Researcher: How does one small protein complement both the exposed backbone of a strand and a helical surface crowded with charged side chains? That is the problem posed by this site on a NIPSNAP domain-containing protein from Actinomycetes.

The target is: MIYELREYVAHDHTTDRVHDRFQKATIPLFERHGLELMGFWVDAGDPRRIVYLLRFEDEQAQRRAWEGFQKDPEWKDAKQTSETDGPIVAEMSSRNLLEVPYWPSSDTGGTR

The starting design, an 83-residue minibinder, is: NGKLDFYDEEETEKEMDKIYKKFKGKTYKVEDAYKELRKTKAYKAFVKKNKKELKGKTQSQIDNKFLDPLNEAMGYAVVTLFA

Folding the sequences together gives this model.
């Protein structure tokens, strides 16, 4: 398993458009193309900041899922339509995360 | 063919990998990543080859039209920086 943690910060005036695109296009397309969404949040101290976590079986699955998503005409249309006046996301980050062997903790009688 | 037709694929891959490594795992301004993309020889070759088709397009439209063949031909990780 590999996880990808992504953060988006909207411009002051584009927050609603970023959410609308996620709700109507991005999240449904994640489901279609095998980008498993583990959580989707807004920063409690910054309403412009979205944080979400994806899970993939491995790096190859991650690459293929993103390739399928980005080739989808519905994504291309959603991005172009929402960004007529330029990008609606001001800042981004993306990092890959690996599981640790000690969490969740194993209990008595089991080994992995 | 689904190959790149405006610039060498191996050189394009080198340029895109450099951009990906610059921004992946870091916080970045999206416009800074687009500026790096536009500086590449692959991007400049794309604009030159498609000058007639791109006439009257916005910068955002041109950027997206460049990213399409990268993803379709070779599945470049760099495109995820703009998702």
């Amino acid at each position: 398993m590999i996880y990808e943690l992504r953060e988006y910060v909207a411009h002051d005036h584009t927050t609603d458009r970023v959410h609308d695109r996620f709700q109507k296009a991005t999240i449904p397309l994640f489901e279609r193309h095998g980008l498993e969404l583990m959580g989707f949040w807004v920063d409690a101290g910054d309403p412009r900041r979205i944080v979400y976590l994806l899970r993939f079986e491995d790096e190859q699955a991650q690459r293929r899922a993103w390739e399928g998503f980005q080739k989808d005409p519905e994504w291309k249309d959603a991005k172009q339509t929402s960004e007529t006046d330029g990008p609606i996301v001001a800042e981004m980050s993306s990092r890959n995360l690996l599981e640790v062997p000690y969490w969740p903790s194993s209990d008595t009688g089991g080994t992995r | 063919n689904g190959k790149l037709d405006f610039y060498d694929e191996e050189e394009t891959e080198k340029e895109m990998d450099k951009i990906y490594k610059k921004f992946k795992g870091k916080t970045y301004k999206v416009e800074d990543a687009y500026k790096e993309l536009r500086k590449t020889k692959a991007y400049k070759a794309f604009v030159k080859k498609n000058k007639k088709e791109l006439k009257g397009k916005t910068q955002s439209q041109i950027d997206n039209k460049f990213l399409d063949p990268l993803n379709e031909a070779m599945g470049y990780a760099v495109v995820t920086l703009f998702a």

Modeller: All structures and binding effects here come from computational prediction, with no laboratory measurement behind them. The binder's stretch from Lys24 to Val30 follows a target strand, while its fourth and fifth helices lie against the helical surface. Each mutant is compared with the template, meaning the best design so far.

Researcher: What does p.Lys24Ile/p.Asn64Leu/p.Asp68Lys do?

Modeller: It is predicted to weaken binding. In the binder's loop, Lys24 forms a salt bridge with target Glu4 and hydrogen bonds to Ser94 and Asn96, whereas isoleucine only rests against Ser94. In helix 4, Leu64 trades a hydrogen bond to target Lys79 for packing, and Lys68 hardly reaches target Lys76. Binder Tyr34 also loses its bond to Lys79. Lost polar pairing is a plausible cause, though no substitution is isolated.

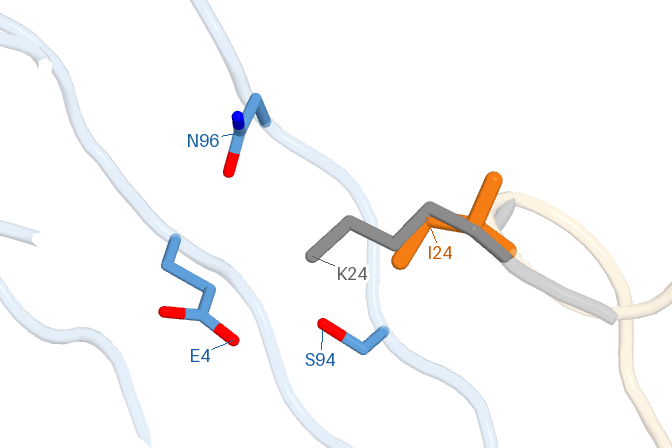
Binder p.Lys24Ile near target Glu4, Ser94 and Asn96, with the old side chain gray, the new one orange and target residues blue. Dashes in these pictures mark polar contacts in a single prediction; the description keeps to bonds found in a majority of the models.

Researcher: And p.Lys24Leu/p.Gly25Arg/p.Tyr28Lys?

Modeller: This is a far poorer predicted binder. In the template, loop residues Gly25 and Tyr28 pair backbone to backbone with target Ser94 and Met92, beside the Lys24 salt bridge. The mutant cannot be placed reliably, which suggests that the substitutions together disrupt this strand pairing.

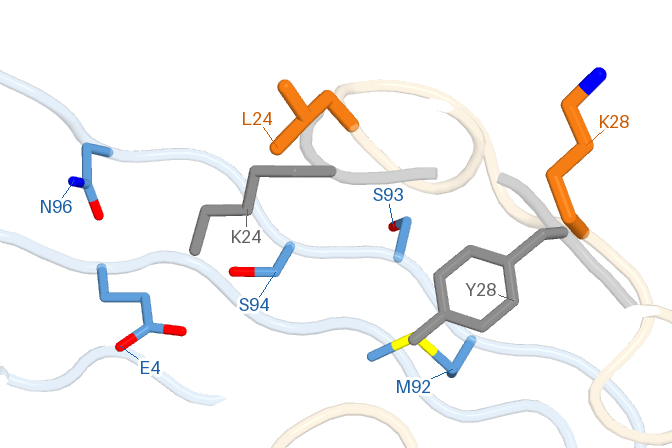
Binder p.Tyr28Lys and p.Lys24Leu with target Glu4, Met92, Ser93, Ser94 and Asn96.

Researcher: What about p.Lys24Phe/p.Val30Ser/p.Met74Glu?

Modeller: It scores about level with the template. Phe24 replaces lysine's polar bonds with packing along target Ser94 to Asn96. Ser30, in helix 2, gives up valine's packing but hydrogen bonds to the backbone of target Val89. Loop residue Glu74 gains a salt bridge to target Lys71 while approaching the like-charged Glu67, to which binder Gly75 now bonds. Gains and losses may cancel.

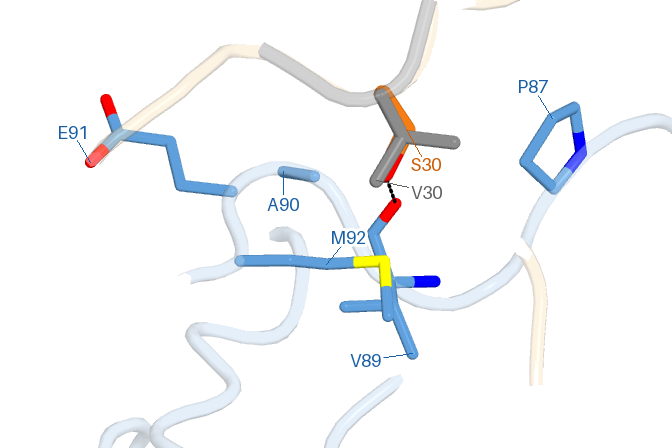
Binder p.Val30Ser beside target Pro87 and Val89 to Met92.

Researcher: How does p.Lys26Met fare?

Modeller: Predicted binding is essentially unchanged. Either side chain at this loop position only grazes target Met92 to Ser94.

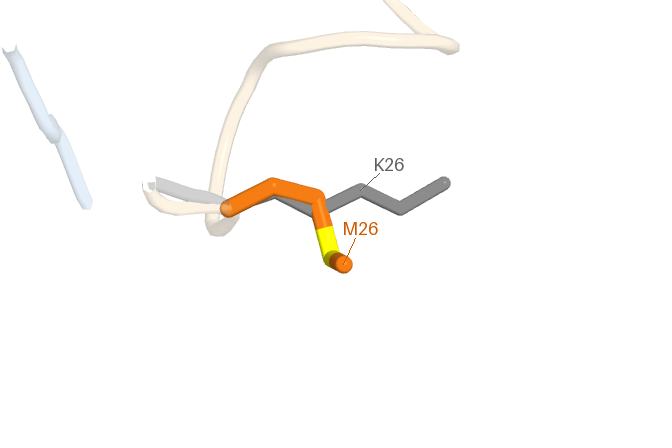
Binder p.Lys26Met, with no target residue near enough to draw.

Researcher: And p.Gln61Val?

Modeller: It comes out about even. This helix 4 position has only marginal contact with target Gln80, before and after.

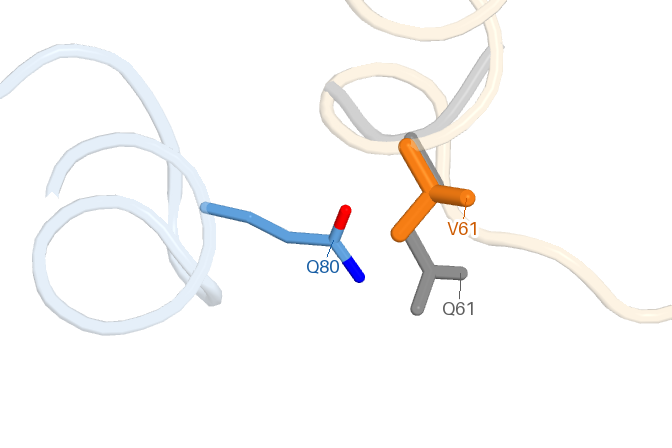
Binder p.Gln61Val near target Gln80.

Researcher: What happens with p.Asn64Asp?

Modeller: It is computed to be neutral. The hydrogen bond to target Lys79 becomes a salt bridge, but the added attraction may be offset by the cost of drawing a charge away from water.

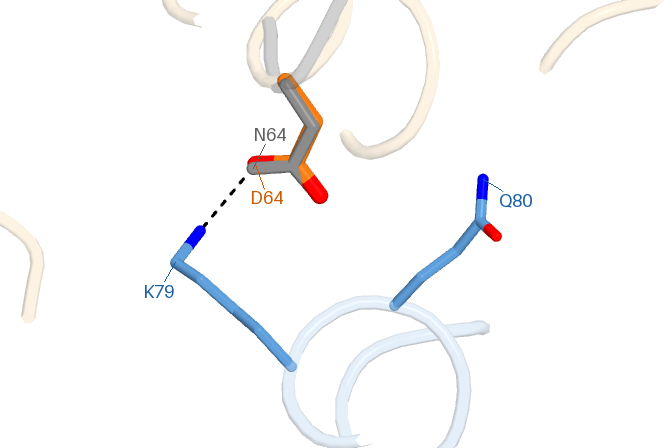
Binder p.Asn64Asp with target Lys79 and Gln80.

Researcher: And p.Leu67Val?

Modeller: The prediction hardly moves. This helix 4 leucine only brushes target Lys79, so little seems lost when the shorter valine makes no lasting contact.

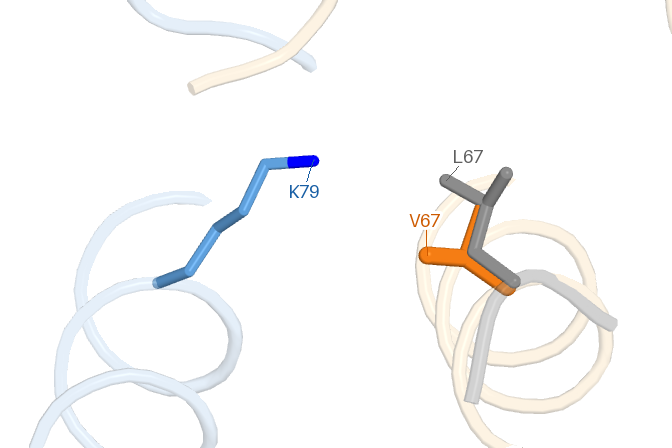
Binder p.Leu67Val near target Lys79.

Researcher: What does p.Val30Leu do?

Modeller: It roughly ties with the template, still the starting design. Valine nestles against target Pro87 and Val89 to Met92. Leucine packs against just Val89 and Met92 but keeps the backbone hydrogen bond to Ala90, as serine does, so that bond may matter more than side-chain shape.

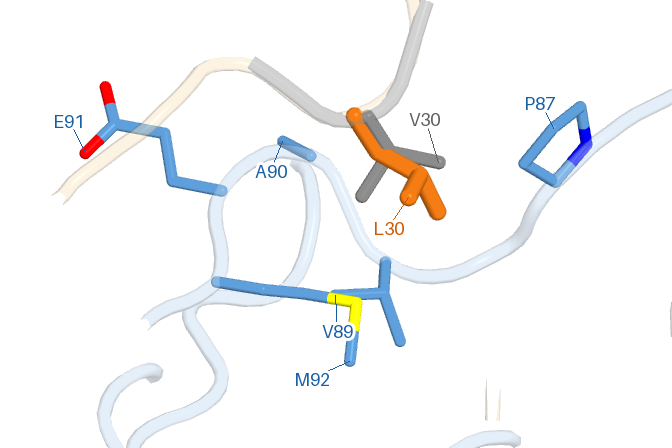
Binder p.Val30Leu beside target Pro87 and Val89 to Met92.

Researcher: How about p.Ala77Glu?

Modeller: It is computed to be favorable and becomes the template. Alanine, in helix 5, has no consistent target contact, while glutamate just reaches target Arg63. So faint a contact does not really explain the gain.

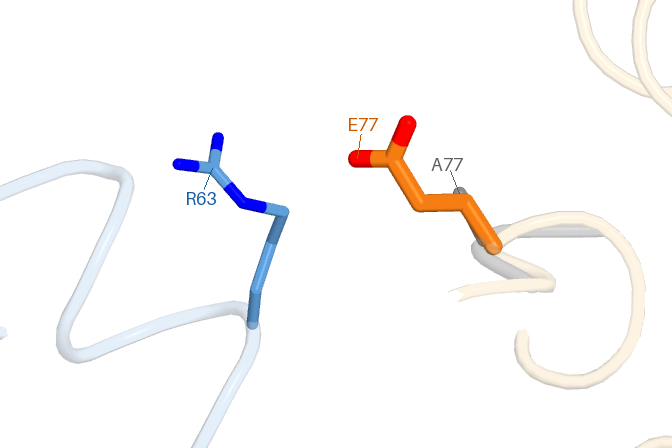
Binder p.Ala77Glu near target Arg63.

Researcher: And p.Asn71Ala?

Modeller: It comes out ahead in the prediction and is carried forward with Glu77. Both asparagine and alanine lie against target Gln70 from helix 4, but binder Met74 now also settles against target Lys71. The smaller side chain may let its neighbors fit more closely, and alanine generally suits a helix.

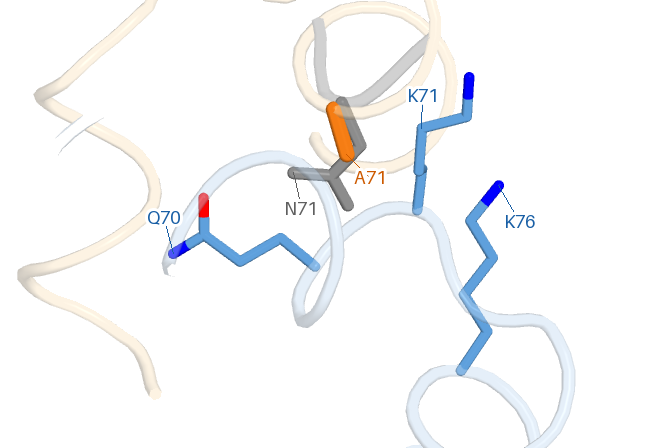
Binder p.Asn71Ala with target Gln70, Lys71 and Lys76.

Researcher: What about p.Asp68Asn?

Modeller: It scores on a par with the new template. Asparagine leans on target Lys76 as aspartate does, suggesting that a negative charge is dispensable here.

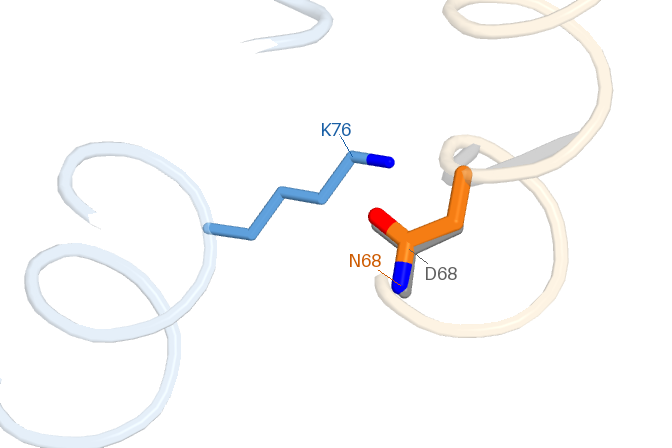
Binder p.Asp68Asn beside target Lys76.

Researcher: How does p.Thr27Leu fare?

Modeller: It is predicted to weaken binding greatly. Threonine only skims target Glu91 to Ser93, yet with leucine no dependable binding arrangement emerges. The contacts do not account for this, though threonine may shape the loop that pairs with the target strand.

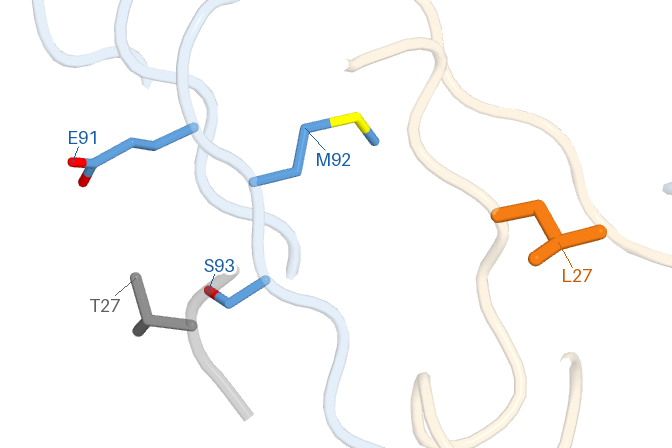
Binder p.Thr27Leu, overlaid on the template's pose, near target Glu91, Met92 and Ser93.

Researcher: And p.Ala83Met?

Modeller: It is computed to be unfavorable. The binder's terminal residue keeps its backbone hydrogen bond to target Tyr8 and its contact with Trp66, and methionine adds packing against Phe69 and Gln70. The extra bulk may be awkward to accommodate, but the contacts show no clear cause.

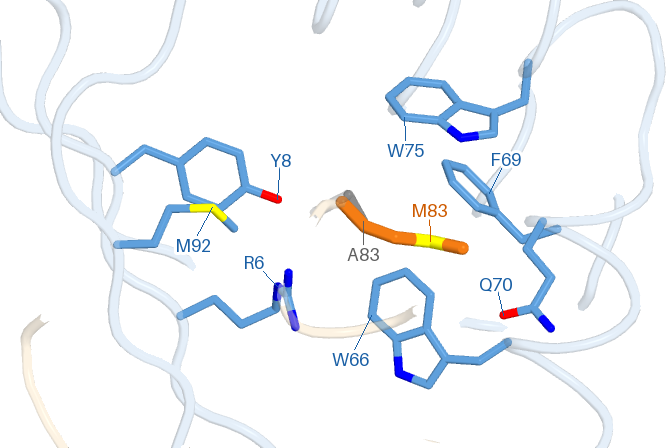
Binder p.Ala83Met among target residues including Tyr8, Trp66, Phe69 and Gln70.

Researcher: What happens with p.Gly25Arg/p.Asn64Pro/p.Val79Ala?

Modeller: It comes out far behind in the prediction. Arg25 retains the backbone bond to target Ser94, but Pro64 loses target Lys79, and Ala79 in helix 5 scarcely meets target Gln70. Binder Lys24, Ala71 and Met74 also lose contacts, although Tyr76 and Phe82 gain some. Proline may distort helix 4, and the loop may need glycine's flexibility, but these effects cannot be separated.

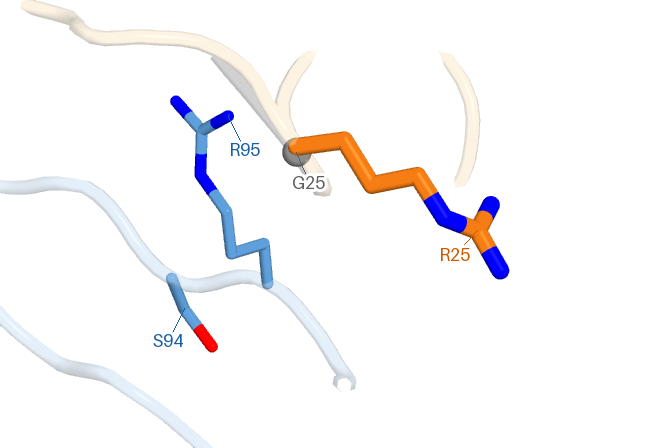
Binder p.Gly25Arg beside target Ser94 and Arg95.

Researcher: And p.Glu77Arg?

Modeller: Predicted binding stays about the same, so glutamate remains. In the current template it forms a salt bridge with target Arg63, while arginine lies against that residue despite the like charge. Since either charge serves, the advantage over alanine may come from side-chain length.

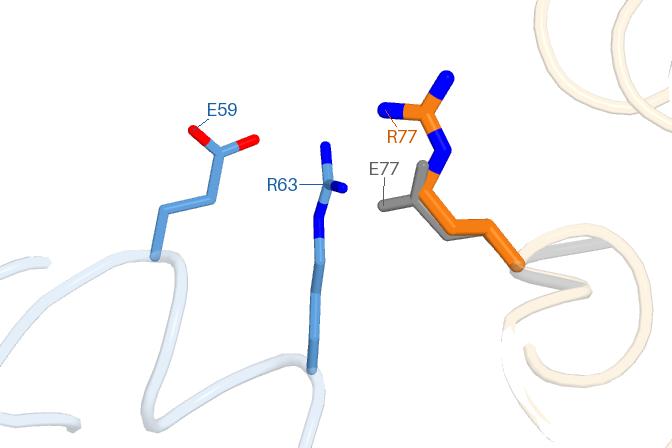
Binder p.Glu77Arg with target Glu59 and Arg63.

Researcher: What does p.Val79Gln do?

Modeller: It scores below the template. Glutamine still contacts target Gln70, but binder Val30 parts from target Pro87, and binder Met74 from target Glu67 and Lys71. Compact, nonpolar valine may help seat the binder as a whole.

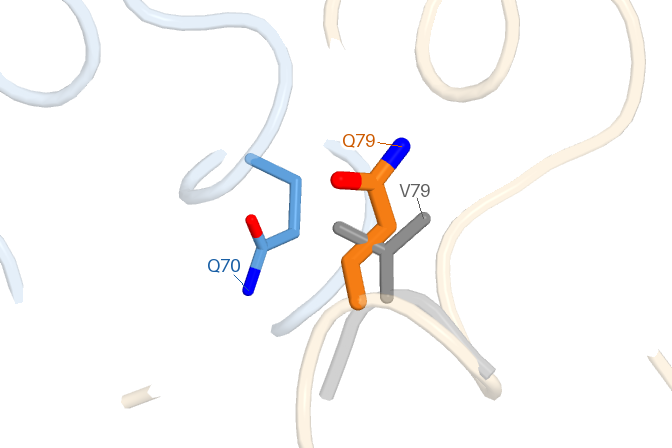
Binder p.Val79Gln beside target Gln70.

Researcher: And p.Tyr28Phe/p.Glu72Asp/p.Met74Gly?

Modeller: This is a better predicted binder, and all three substitutions are kept. Phe28 preserves the backbone bond and packing with target Met92, and Asp72 in helix 4 preserves the salt bridge to target Lys76. Gly74 gives up methionine's packing on target Glu67 and Lys71, only grazing Glu67. Glycine might ease the turn between helices, but the contacts do not explain the gain, and no single substitution can be credited.

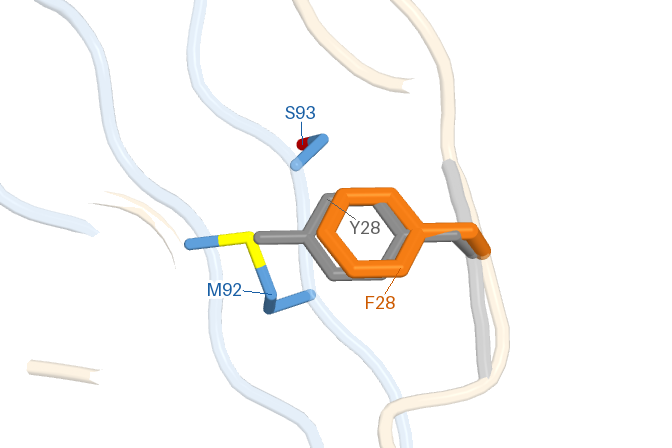
Binder p.Tyr28Phe with target Met92 and Ser93.

Researcher: Which design is best overall?

Modeller: The one carrying p.Tyr28Phe/p.Asn71Ala/p.Glu72Asp/p.Met74Gly/p.Ala77Glu. It scores far above the starting design, and its interface is predicted with confidence.

Its sequence is: NGKLDFYDEEETEKEMDKIYKKFKGKTFKVEDAYKELRKTKAYKAFVKKNKKELKGKTQSQIDNKFLDPLADAGGYEVVTLFA

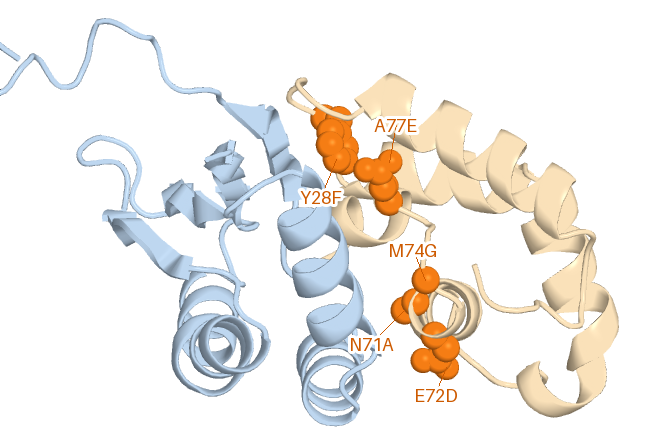
The final complex, with the target pale blue, the binder pale orange and side chains that differ from the start as orange spheres.

Researcher: What does this target want from a binder?

Modeller: Along the strand, the predictions favor backbone pairing from binder Gly25, an aromatic residue at 28 and valine or leucine at 30 to target Ser94, Met92 and Ala90, respectively. Binder Lys24 adds a salt bridge to target Glu4, though phenylalanine is tolerated there in one combination.

On the helical surface, they favor asparagine or aspartate at binder positions 64 and 68, facing target Lys79 and Lys76, compact Ala71 and Val79 against target Gln70, and a long side chain of either charge at 77 near target Arg63. The best design also keeps an acid at 72 for target Lys76, hydrogen bonds from Tyr34 and Ser60 to target Lys79 and Glu83, and Thr80 and Ala83 against target Trp66, with backbone bonds to Arg6 and Tyr8.

The predictions disfavor leucine at binder position 27, glutamine at 79 and methionine at 83. Arginine at 25, proline at 64 and removing several polar bonds at once are also suspect, although that evidence comes only from combined substitutions.